Biochemist: An arginine stands on a helix at this site on the target, a HAD family hydrolase, with strands and loops nearby. What can a 65-residue minibinder do with that surface?

The target: MFNLDSDGVFANWRGYVLEHHLKGMSIEEFHGMPELHRRALMREIYLNDPDLFYKLDPIPEAVKILETVESLGECWAILTSGSEDHFDHDRVVESKKLFFEKHFGVPGHKVIVTTSSAEKATYAEKGRLLVDDYGRNCREWVLKGGTAIYTRTNEPEVDAICRQIRTFAESPLEYSGQILCVQ

The starting binder: SMKVTKAANYLYVAAHDGEDTSLVAAYLLGELPAMTGREREEVVAHVREYFSPDDAAKIIEKITQ

Predicted starting complex, target first:
């Protein structure tokens, strides 16, 4: 019923990459990089730091999102994309599962790691919620009848997200095909 | 209107992420037939508000052909 993104919601991927691999690069410079150049750079980073997804810093305020979905007694999962730029998908899966166990106590079977963002949308249907900071994920989810909460990368407005989760839970089918913007 | 709000939120996210204007137009072409003329004008106003002038012009051209 509830599907929760990892990177930018629970895990500070961008902060780790900039601090450890792209020292001195601003957020603006990182996002301004041509896509093909950025992808080539990420492939090199993952070759040099293959367990990167285990090493990320958690976003601790996001624990309130987990508390909220658990309090509702509904089925939930972490739904996260692996990286197409990483040479070893199984290693990404293991790293993300270990990250969630370590920092949030989430058992590995609740962490679903897809091979791409496009595969994430295959989990969408009417009555299913996604919380995600990546707009393409949100758009693709709602095109398949789901409901998405669009949140700010690394700075989730957890109180607003939790209110929208509770509102959704009261009438899940009412919000089919909608993005709920949380800034 | 719920139809306008639904489209407006989609457009906001698409503009924020720099989505392909052809894909934005395809989305709107699927939603607009169920809308009144006033609702369509409101959606077009959101396109102009959220997108750059060049991207908004491309989207509007595609949905009015």
């Amino acid at each position: 019923m509830f599907n929760l993104d990892s990177d930018g919601v629970f895990a500070n991927w961008r902060g780790y990459v900039l601090e450890h691999h792209l020292k001195g690069m601003s957020i603006e410079e990182f996002h301004g990089m041509p896509e093909l150049h950025r992808r080539a750079l990420m492939r090199e980073i993952y070759l040099n730091d293959p367990d990167l997804f285990y090493k990320l810093d958690p976003i601790p305020e996001a624990v309130k999102i987990l508390e909220t979905v658990e309090s509702l007694g509904e089925c939930w999962a972490i739904l996260t994309s692996g990286s197409e730029d990483h040479f070893d998908h199984d290693r990404v899966v293991e790293s993300k599962k270990l990250f969630f166990e370590k920092h949030f106590g989430v058992p590995g079977h609740k962490v679903i790691v897809t091979t791409s963002s496009a595969e994430k949308a295959t989990y969408a249907e009417k009555g299913r919620l996604l919380v995600d900071d990546y707009g393409r994920n949100c758009r693709e989810w709602v095109l398949k009848g789901g409901t998405a909460i669009y949140t700010r990368t690394n700075e989730p407005e957890v109180d607003a997200i939790c209110r929208q989760i509770r509102t959704f839970a009261e009438s899940p089918l009412e919000y089919s095909g909608q993005i709920l913007c949380v800034q | 209107s719920m139809k306008v709000t639904k489209a407006a939120n989609y457009l906001y996210v698409a503009a924020h992420d720099g989505e392909d204007t052809s894909l934005v137009a395809a989305y709107l072409l699927g939603e607009l037939p169920a809308m009144t003329g006033r609702e369509r004008e409101e959606v077009v106003a959101h396109v102009r508000e959220y997108f750059s002038p060049d991207d908004a012009a491309k989207i509007i051209e595609k949905i009015t052909q």

Structural biologist: That is Arg139. The binder lays its first helix across the site, which extends to the target's Tyr150 and Ile179. Every residue we mention above 100 is the target's, and the rest are the binder's. Nothing here has been made or assayed: structures and effects on binding are all predictions.

Biochemist: What do K6S, Y10Q and E19D do together?

Structural biologist: They are predicted to be severely damaging, leaving no reliable placement for the binder. Lys6 lies against the target's Gly177 and Gln178, while Tyr10 and Glu19 flank Arg139, the glutamate forming a salt bridge. Smaller side chains may fall short, but the blame cannot be divided.

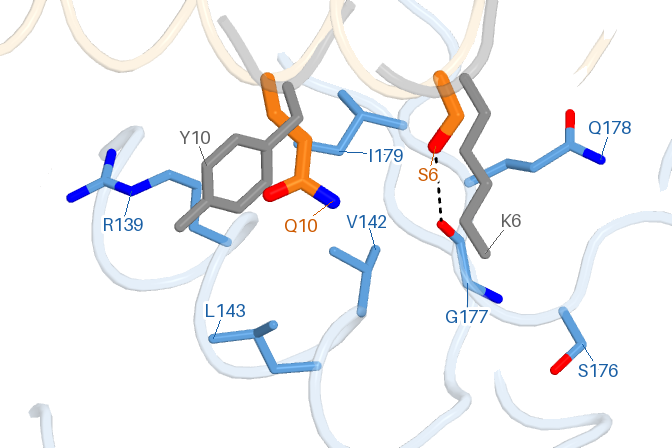
Y10Q and K6S near the target's Arg139, Gly177 and Gln178, with old side chains gray, new ones orange and target residues blue. The close-ups each come from a single predicted structure, whose polar contacts are dashed; the text counts only contacts that most of the models share.

Biochemist: And D17N alone, in the first helix?

Structural biologist: This is predicted to be highly damaging. Asp17 forms a salt bridge with Arg139 and hydrogen-bonds to the backbone of Gly135 and Arg136. With asparagine, no credible complex emerges. Since the size hardly changes, the lost charge is the likely cause.

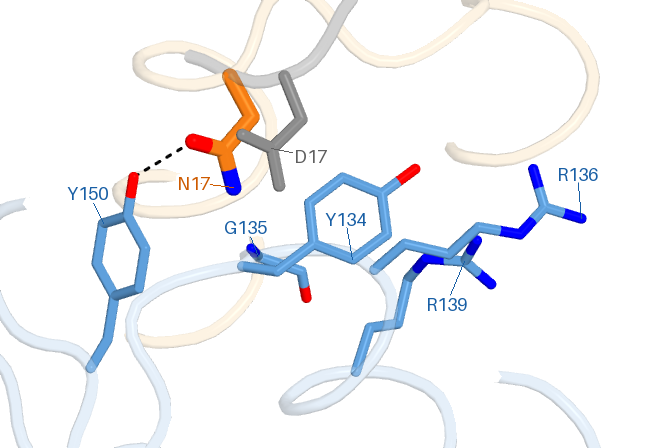
D17N beside the target's Gly135, Arg136 and Arg139.

Biochemist: What about A14G with D17S?

Structural biologist: The pair is predicted to be very damaging, and the binding position becomes uncertain. Ala14 only grazes Arg139, but glycine can loosen a helix, and serine cannot replace Asp17's salt bridge.

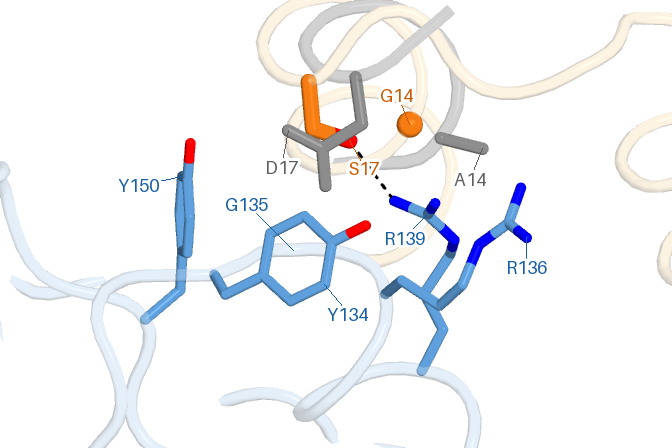
D17S and A14G near the target's Gly135, Arg136 and Arg139.

Biochemist: How does H16D fare?

Structural biologist: It is predicted to be advantageous and becomes the baseline. Both histidine and aspartate hydrogen-bond to the target's Tyr150, though a carboxylate may be the better acceptor for its hydroxyl. The binder's Tyr10 also gains contact with Val142 and Leu143, suggesting a snugger fit.

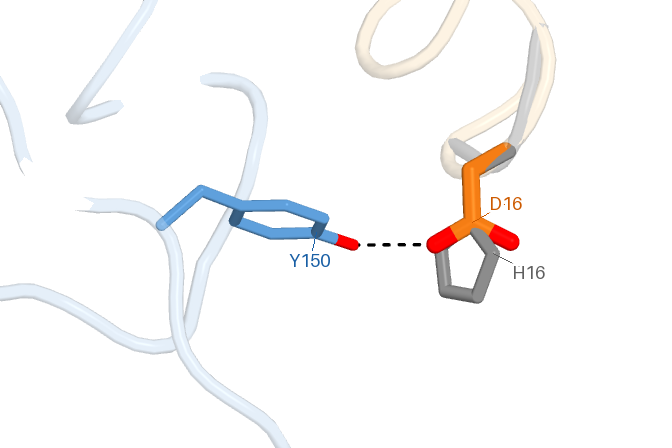
H16D beside the target's Tyr150.

Biochemist: Suppose that baseline takes K6L, Y12L and A14W.

Structural biologist: The result is predicted to be severely damaging, with no dependable arrangement of the chains. Here Lys6 rests on Gln178, Tyr12 skims Tyr150 and Cys181, and Ala14 is just within reach of Arg139. Tryptophan might crowd that arginine, but either leucine could also be responsible.

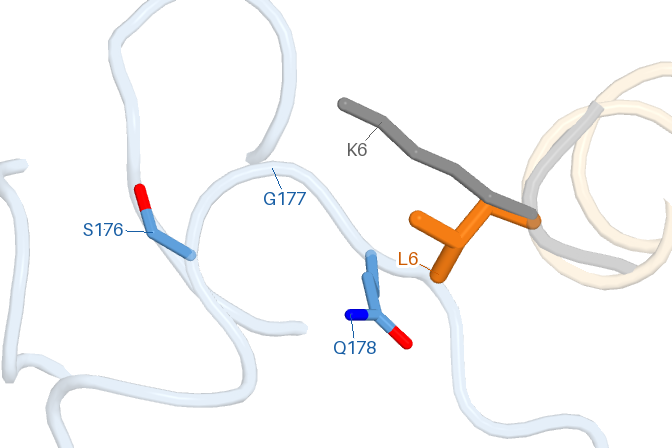
K6L, overlaid on the earlier pose, near the target's Gly177 and Gln178.

Biochemist: What happens with A14E and E19W?

Structural biologist: That combination is predicted to be badly damaging, and no trustworthy complex forms. Tryptophan removes the salt bridge from the binder's loop to Arg139. A new acid at 14, though near the same arginine, apparently cannot compensate and may itself interfere.

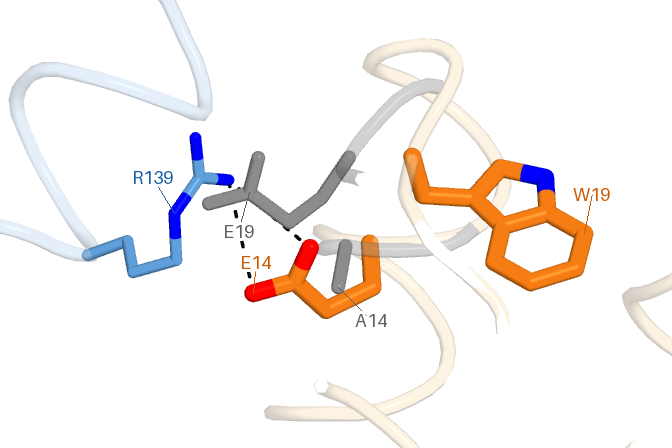
E19W and A14E around the target's Arg139.

Biochemist: And glutamates at two helix positions, Y12E and D17E?

Structural biologist: They are predicted to be damaging, though less drastically. Glu17 keeps the Arg139 salt bridge, hydrogen-bonds to the Gly135 and Arg136 backbone, and reaches Tyr134. Glu12 only brushes Cys181, much as tyrosine did. These contacts don't explain the decline, but the surviving complex fits a need for negative charge at 17.

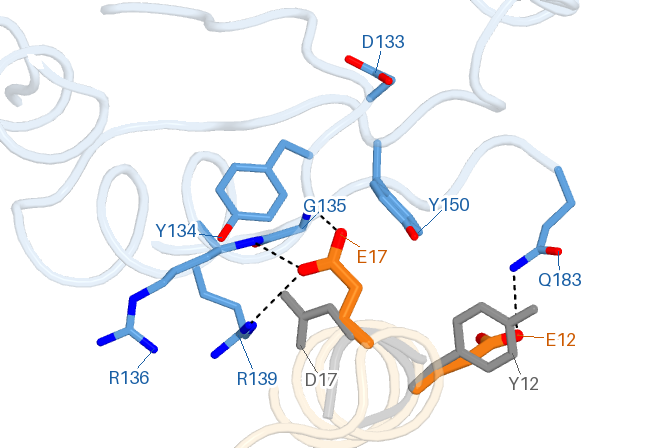
D17E and Y12E with the target's Tyr134, Gly135, Arg136, Arg139 and Gln183.

Biochemist: What comes of M2R with A14S?

Structural biologist: This design is predicted to be advantageous, so both mutations enter the baseline. Met2 has no lasting contact, whereas arginine forms a salt bridge with the target's Glu174. Ser14 stays marginal to Arg139. The binder's Asp16 settles against Tyr150, while Val13 loses contact with Arg139. The new charge pair is a plausible reason, though it isn't isolated.

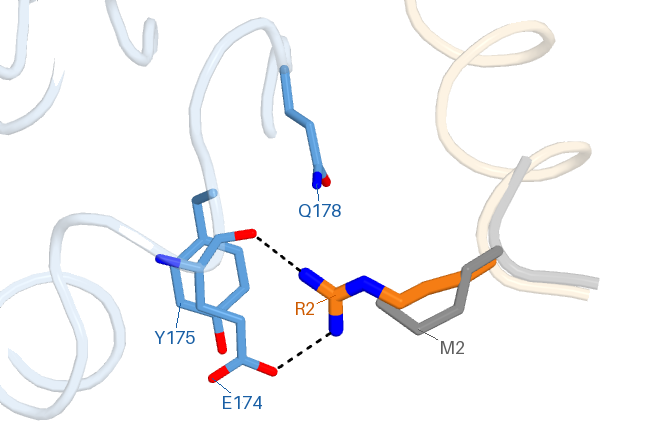
M2R near the target's Glu174, Tyr175 and Gln178.

Biochemist: How about tyrosines in the first helix, V13Y and D16Y?

Structural biologist: Together they are predicted to be extremely damaging, and the binder finds no convincing seat. Val13 nestles among Gly135, Tyr150 and Ile179, where a large ring probably has no room. Position 16 also gives up the carboxylate that bonds to Tyr150.

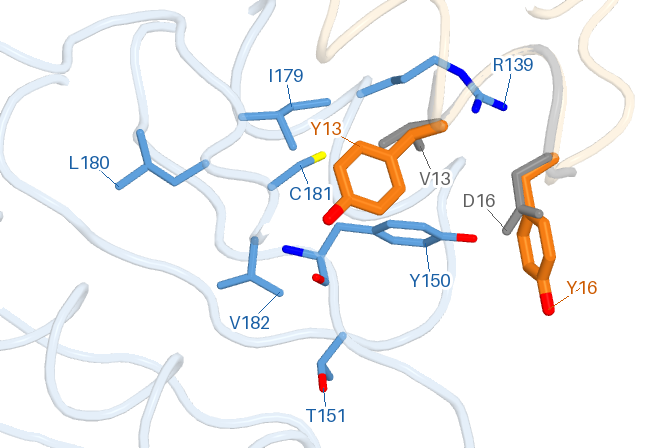
V13Y and D16Y, overlaid on the earlier pose, near the target's Arg139, Tyr150 and Ile179.

Biochemist: What does N9G do by itself?

Structural biologist: It is predicted to be strongly damaging, with the docking left unresolved. Asn9 hydrogen-bonds to the backbone of Ile179 and leans on Cys181. Glycine has no side chain for either job and favors helices less, which may matter in this background.

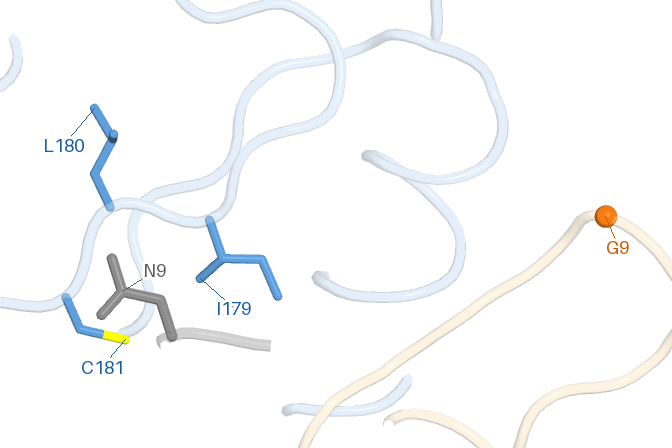
N9G, overlaid on the earlier pose, beside the target's Ile179, Leu180 and Cys181.

Biochemist: And V47I, in the third helix?

Structural biologist: It is predicted to be tolerated, with essentially no change. Neither side chain maintains contact with the target, and the baseline keeps valine.

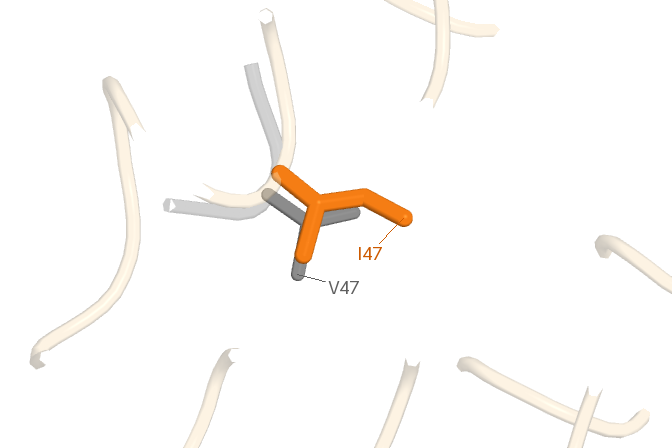
V47I, with no target residue close enough to be drawn.

Biochemist: What if N9G comes with G30E and K58Y?

Structural biologist: The trio is predicted to be advantageous, and all of it is carried forward. Gly9 only grazes Ile179, and neither Glu30 nor Tyr58 steadily touches the target. Lys6 shifts from Gln178 to Gly177 and Tyr27 meets Leu143, while Arg2 loses its salt bridge and Tyr10 leaves Val142. That exchange doesn't explain the gain. Replacing Gly30 might steady the second helix, but all we can conclude is that the effect of Gly9 depends on its companions.

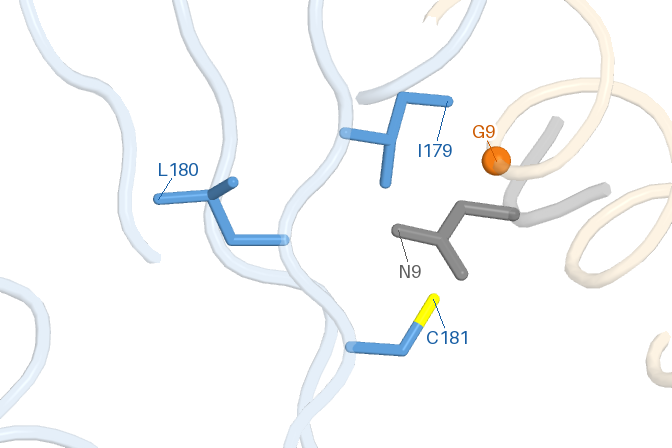
N9G beside the target's Ile179, Leu180 and Cys181.

Biochemist: From there, what about Y12K, R38E and Y50L?

Structural biologist: They are predicted to be heavily damaging. In this baseline Tyr12 lies on Cys181 and hydrogen-bonds to Gln183; lysine keeps only the Cys181 contact. Asp16 also loses its hold on Tyr150, although Val13 regains Arg139. Positions 38 and 50, in the third helix, are off the interface but could affect the fold.

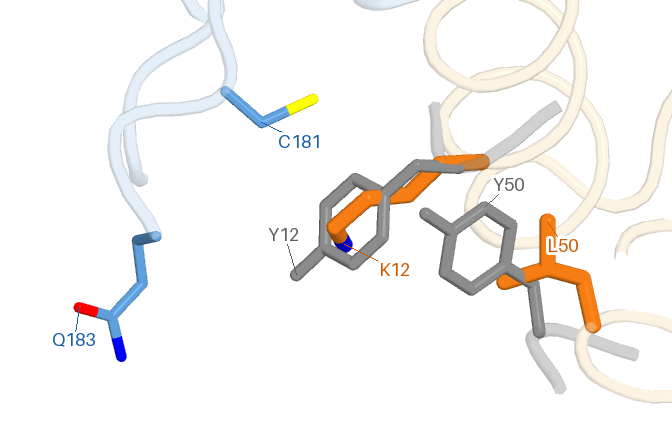
Y12K and Y50L, with the target's Cys181 and Gln183.

Biochemist: How do K6L and Y10D turn out?

Structural biologist: The pair is predicted to be severely damaging, yielding no well-defined complex. Lys6 sits against Gly177, and Tyr10 spans Arg139 and Leu143. Aspartate complements arginine in charge, but probably cannot replace a ring covering a hydrophobic patch. The leucine may contribute too.

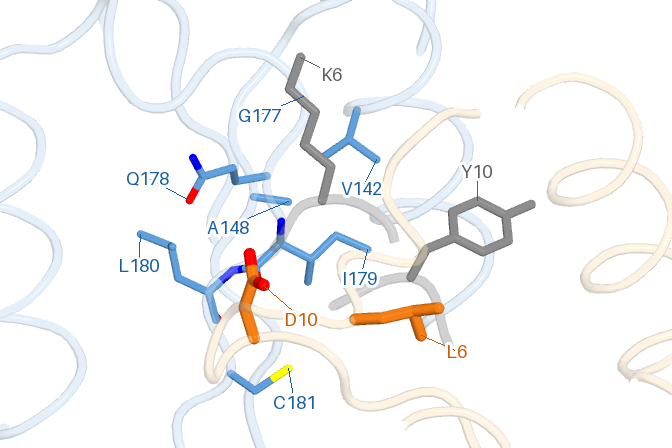
Y10D and K6L, overlaid on the earlier pose, near the target's Val142, Gly177 and Ile179.

Biochemist: And K6H, D16T and Y27L?

Structural biologist: That set is predicted to be very damaging, and the binder's placement is doubtful. It alters Lys6 at Gly177, Asp16 at Tyr150, and the second helix's Tyr27 at Leu143. Any of them could matter. Every design replacing Lys6 suffers, but none changes it alone.

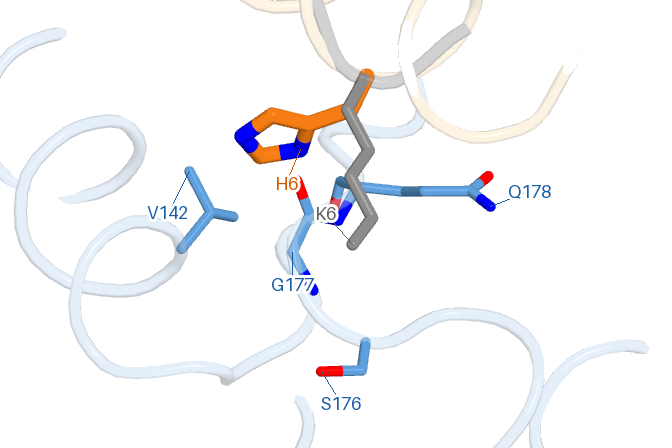
K6H, overlaid on the earlier pose, near the target's Ser176, Gly177 and Gln178.

Biochemist: What does D17N do on the present baseline?

Structural biologist: Again it is predicted to be highly damaging, with no reliable complex. Asp17's only steady interaction here is the Arg139 salt bridge, which strengthens the inference that charge is what counts.

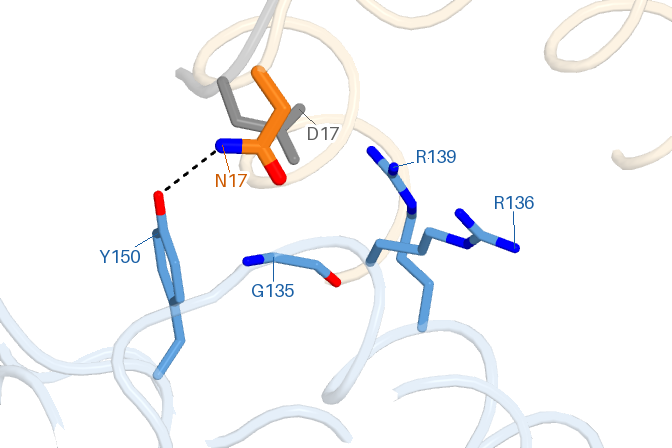
D17N with the target's Gly135, Arg136 and Arg139.

Biochemist: And the reversion G9N, with Y12K and V47I?

Structural biologist: This design is predicted to be strongly damaging. Asn9 recovers its Ile179 backbone bond and Cys181 contact, Arg2 its salt bridge, Lys6 its contact with Gln178, and Tyr10 its contact with Val142. Yet Lys12 only skims Gln183, and Asp16 lies less closely against Tyr150. Ile47 remains off the interface. Y12K is the suspect, since both designs containing it disturb Asp16, but it is never isolated.

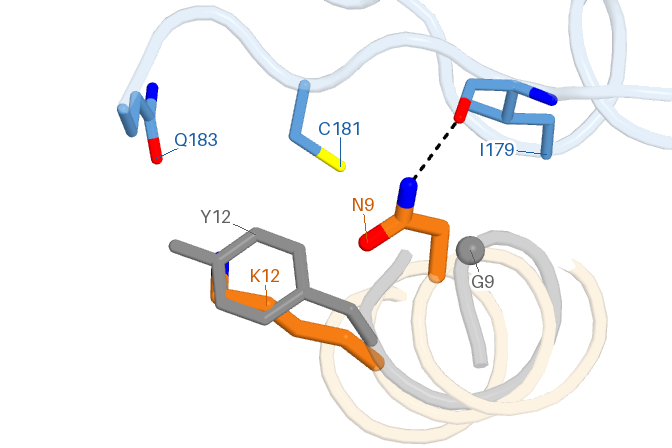
G9N and Y12K near the target's Ile179, Cys181 and Gln183.

Biochemist: So which design is best overall?

Structural biologist: The one carrying M2R, N9G, A14S, H16D, G30E and K58Y. It is predicted to be far better than the start, with a confidently modelled interface, where Arg2 touches Glu174 and bonds to its backbone, and Thr5 rests on Gln178.

Its sequence: SRKVTKAAGYLYVSADDGEDTSLVAAYLLEELPAMTGREREEVVAHVREYFSPDDAAYIIEKITQ

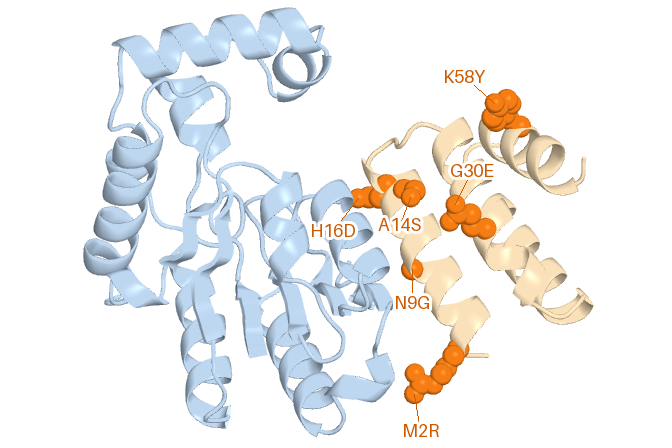
The final complex, with the target pale blue, the binder pale orange and side chains that differ from the start as orange spheres.

Biochemist: What does this target want from a binder?

Structural biologist: The predictions favor acids around Arg139, most clearly Asp17, supported by Glu19. They favor aspartate at 16 for Tyr150, and a compact valine at 13 between Gly135, Tyr150 and Ile179. Tyrosines suit position 10 over Arg139 and Leu143, position 12 at Cys181 and Gln183, and position 27 at Leu143. Long basic side chains suit 2 and 6, near Glu174 and Gly177. Outside 16 and 17, these preferences rest on combined mutations.

The predictions argue against neutralizing 17 and, less directly, against bulk at 13 or 14, lysine at 12, and replacing Lys6 or Tyr10. Glycine at 9 is favored only in the company of Glu30 and Tyr58.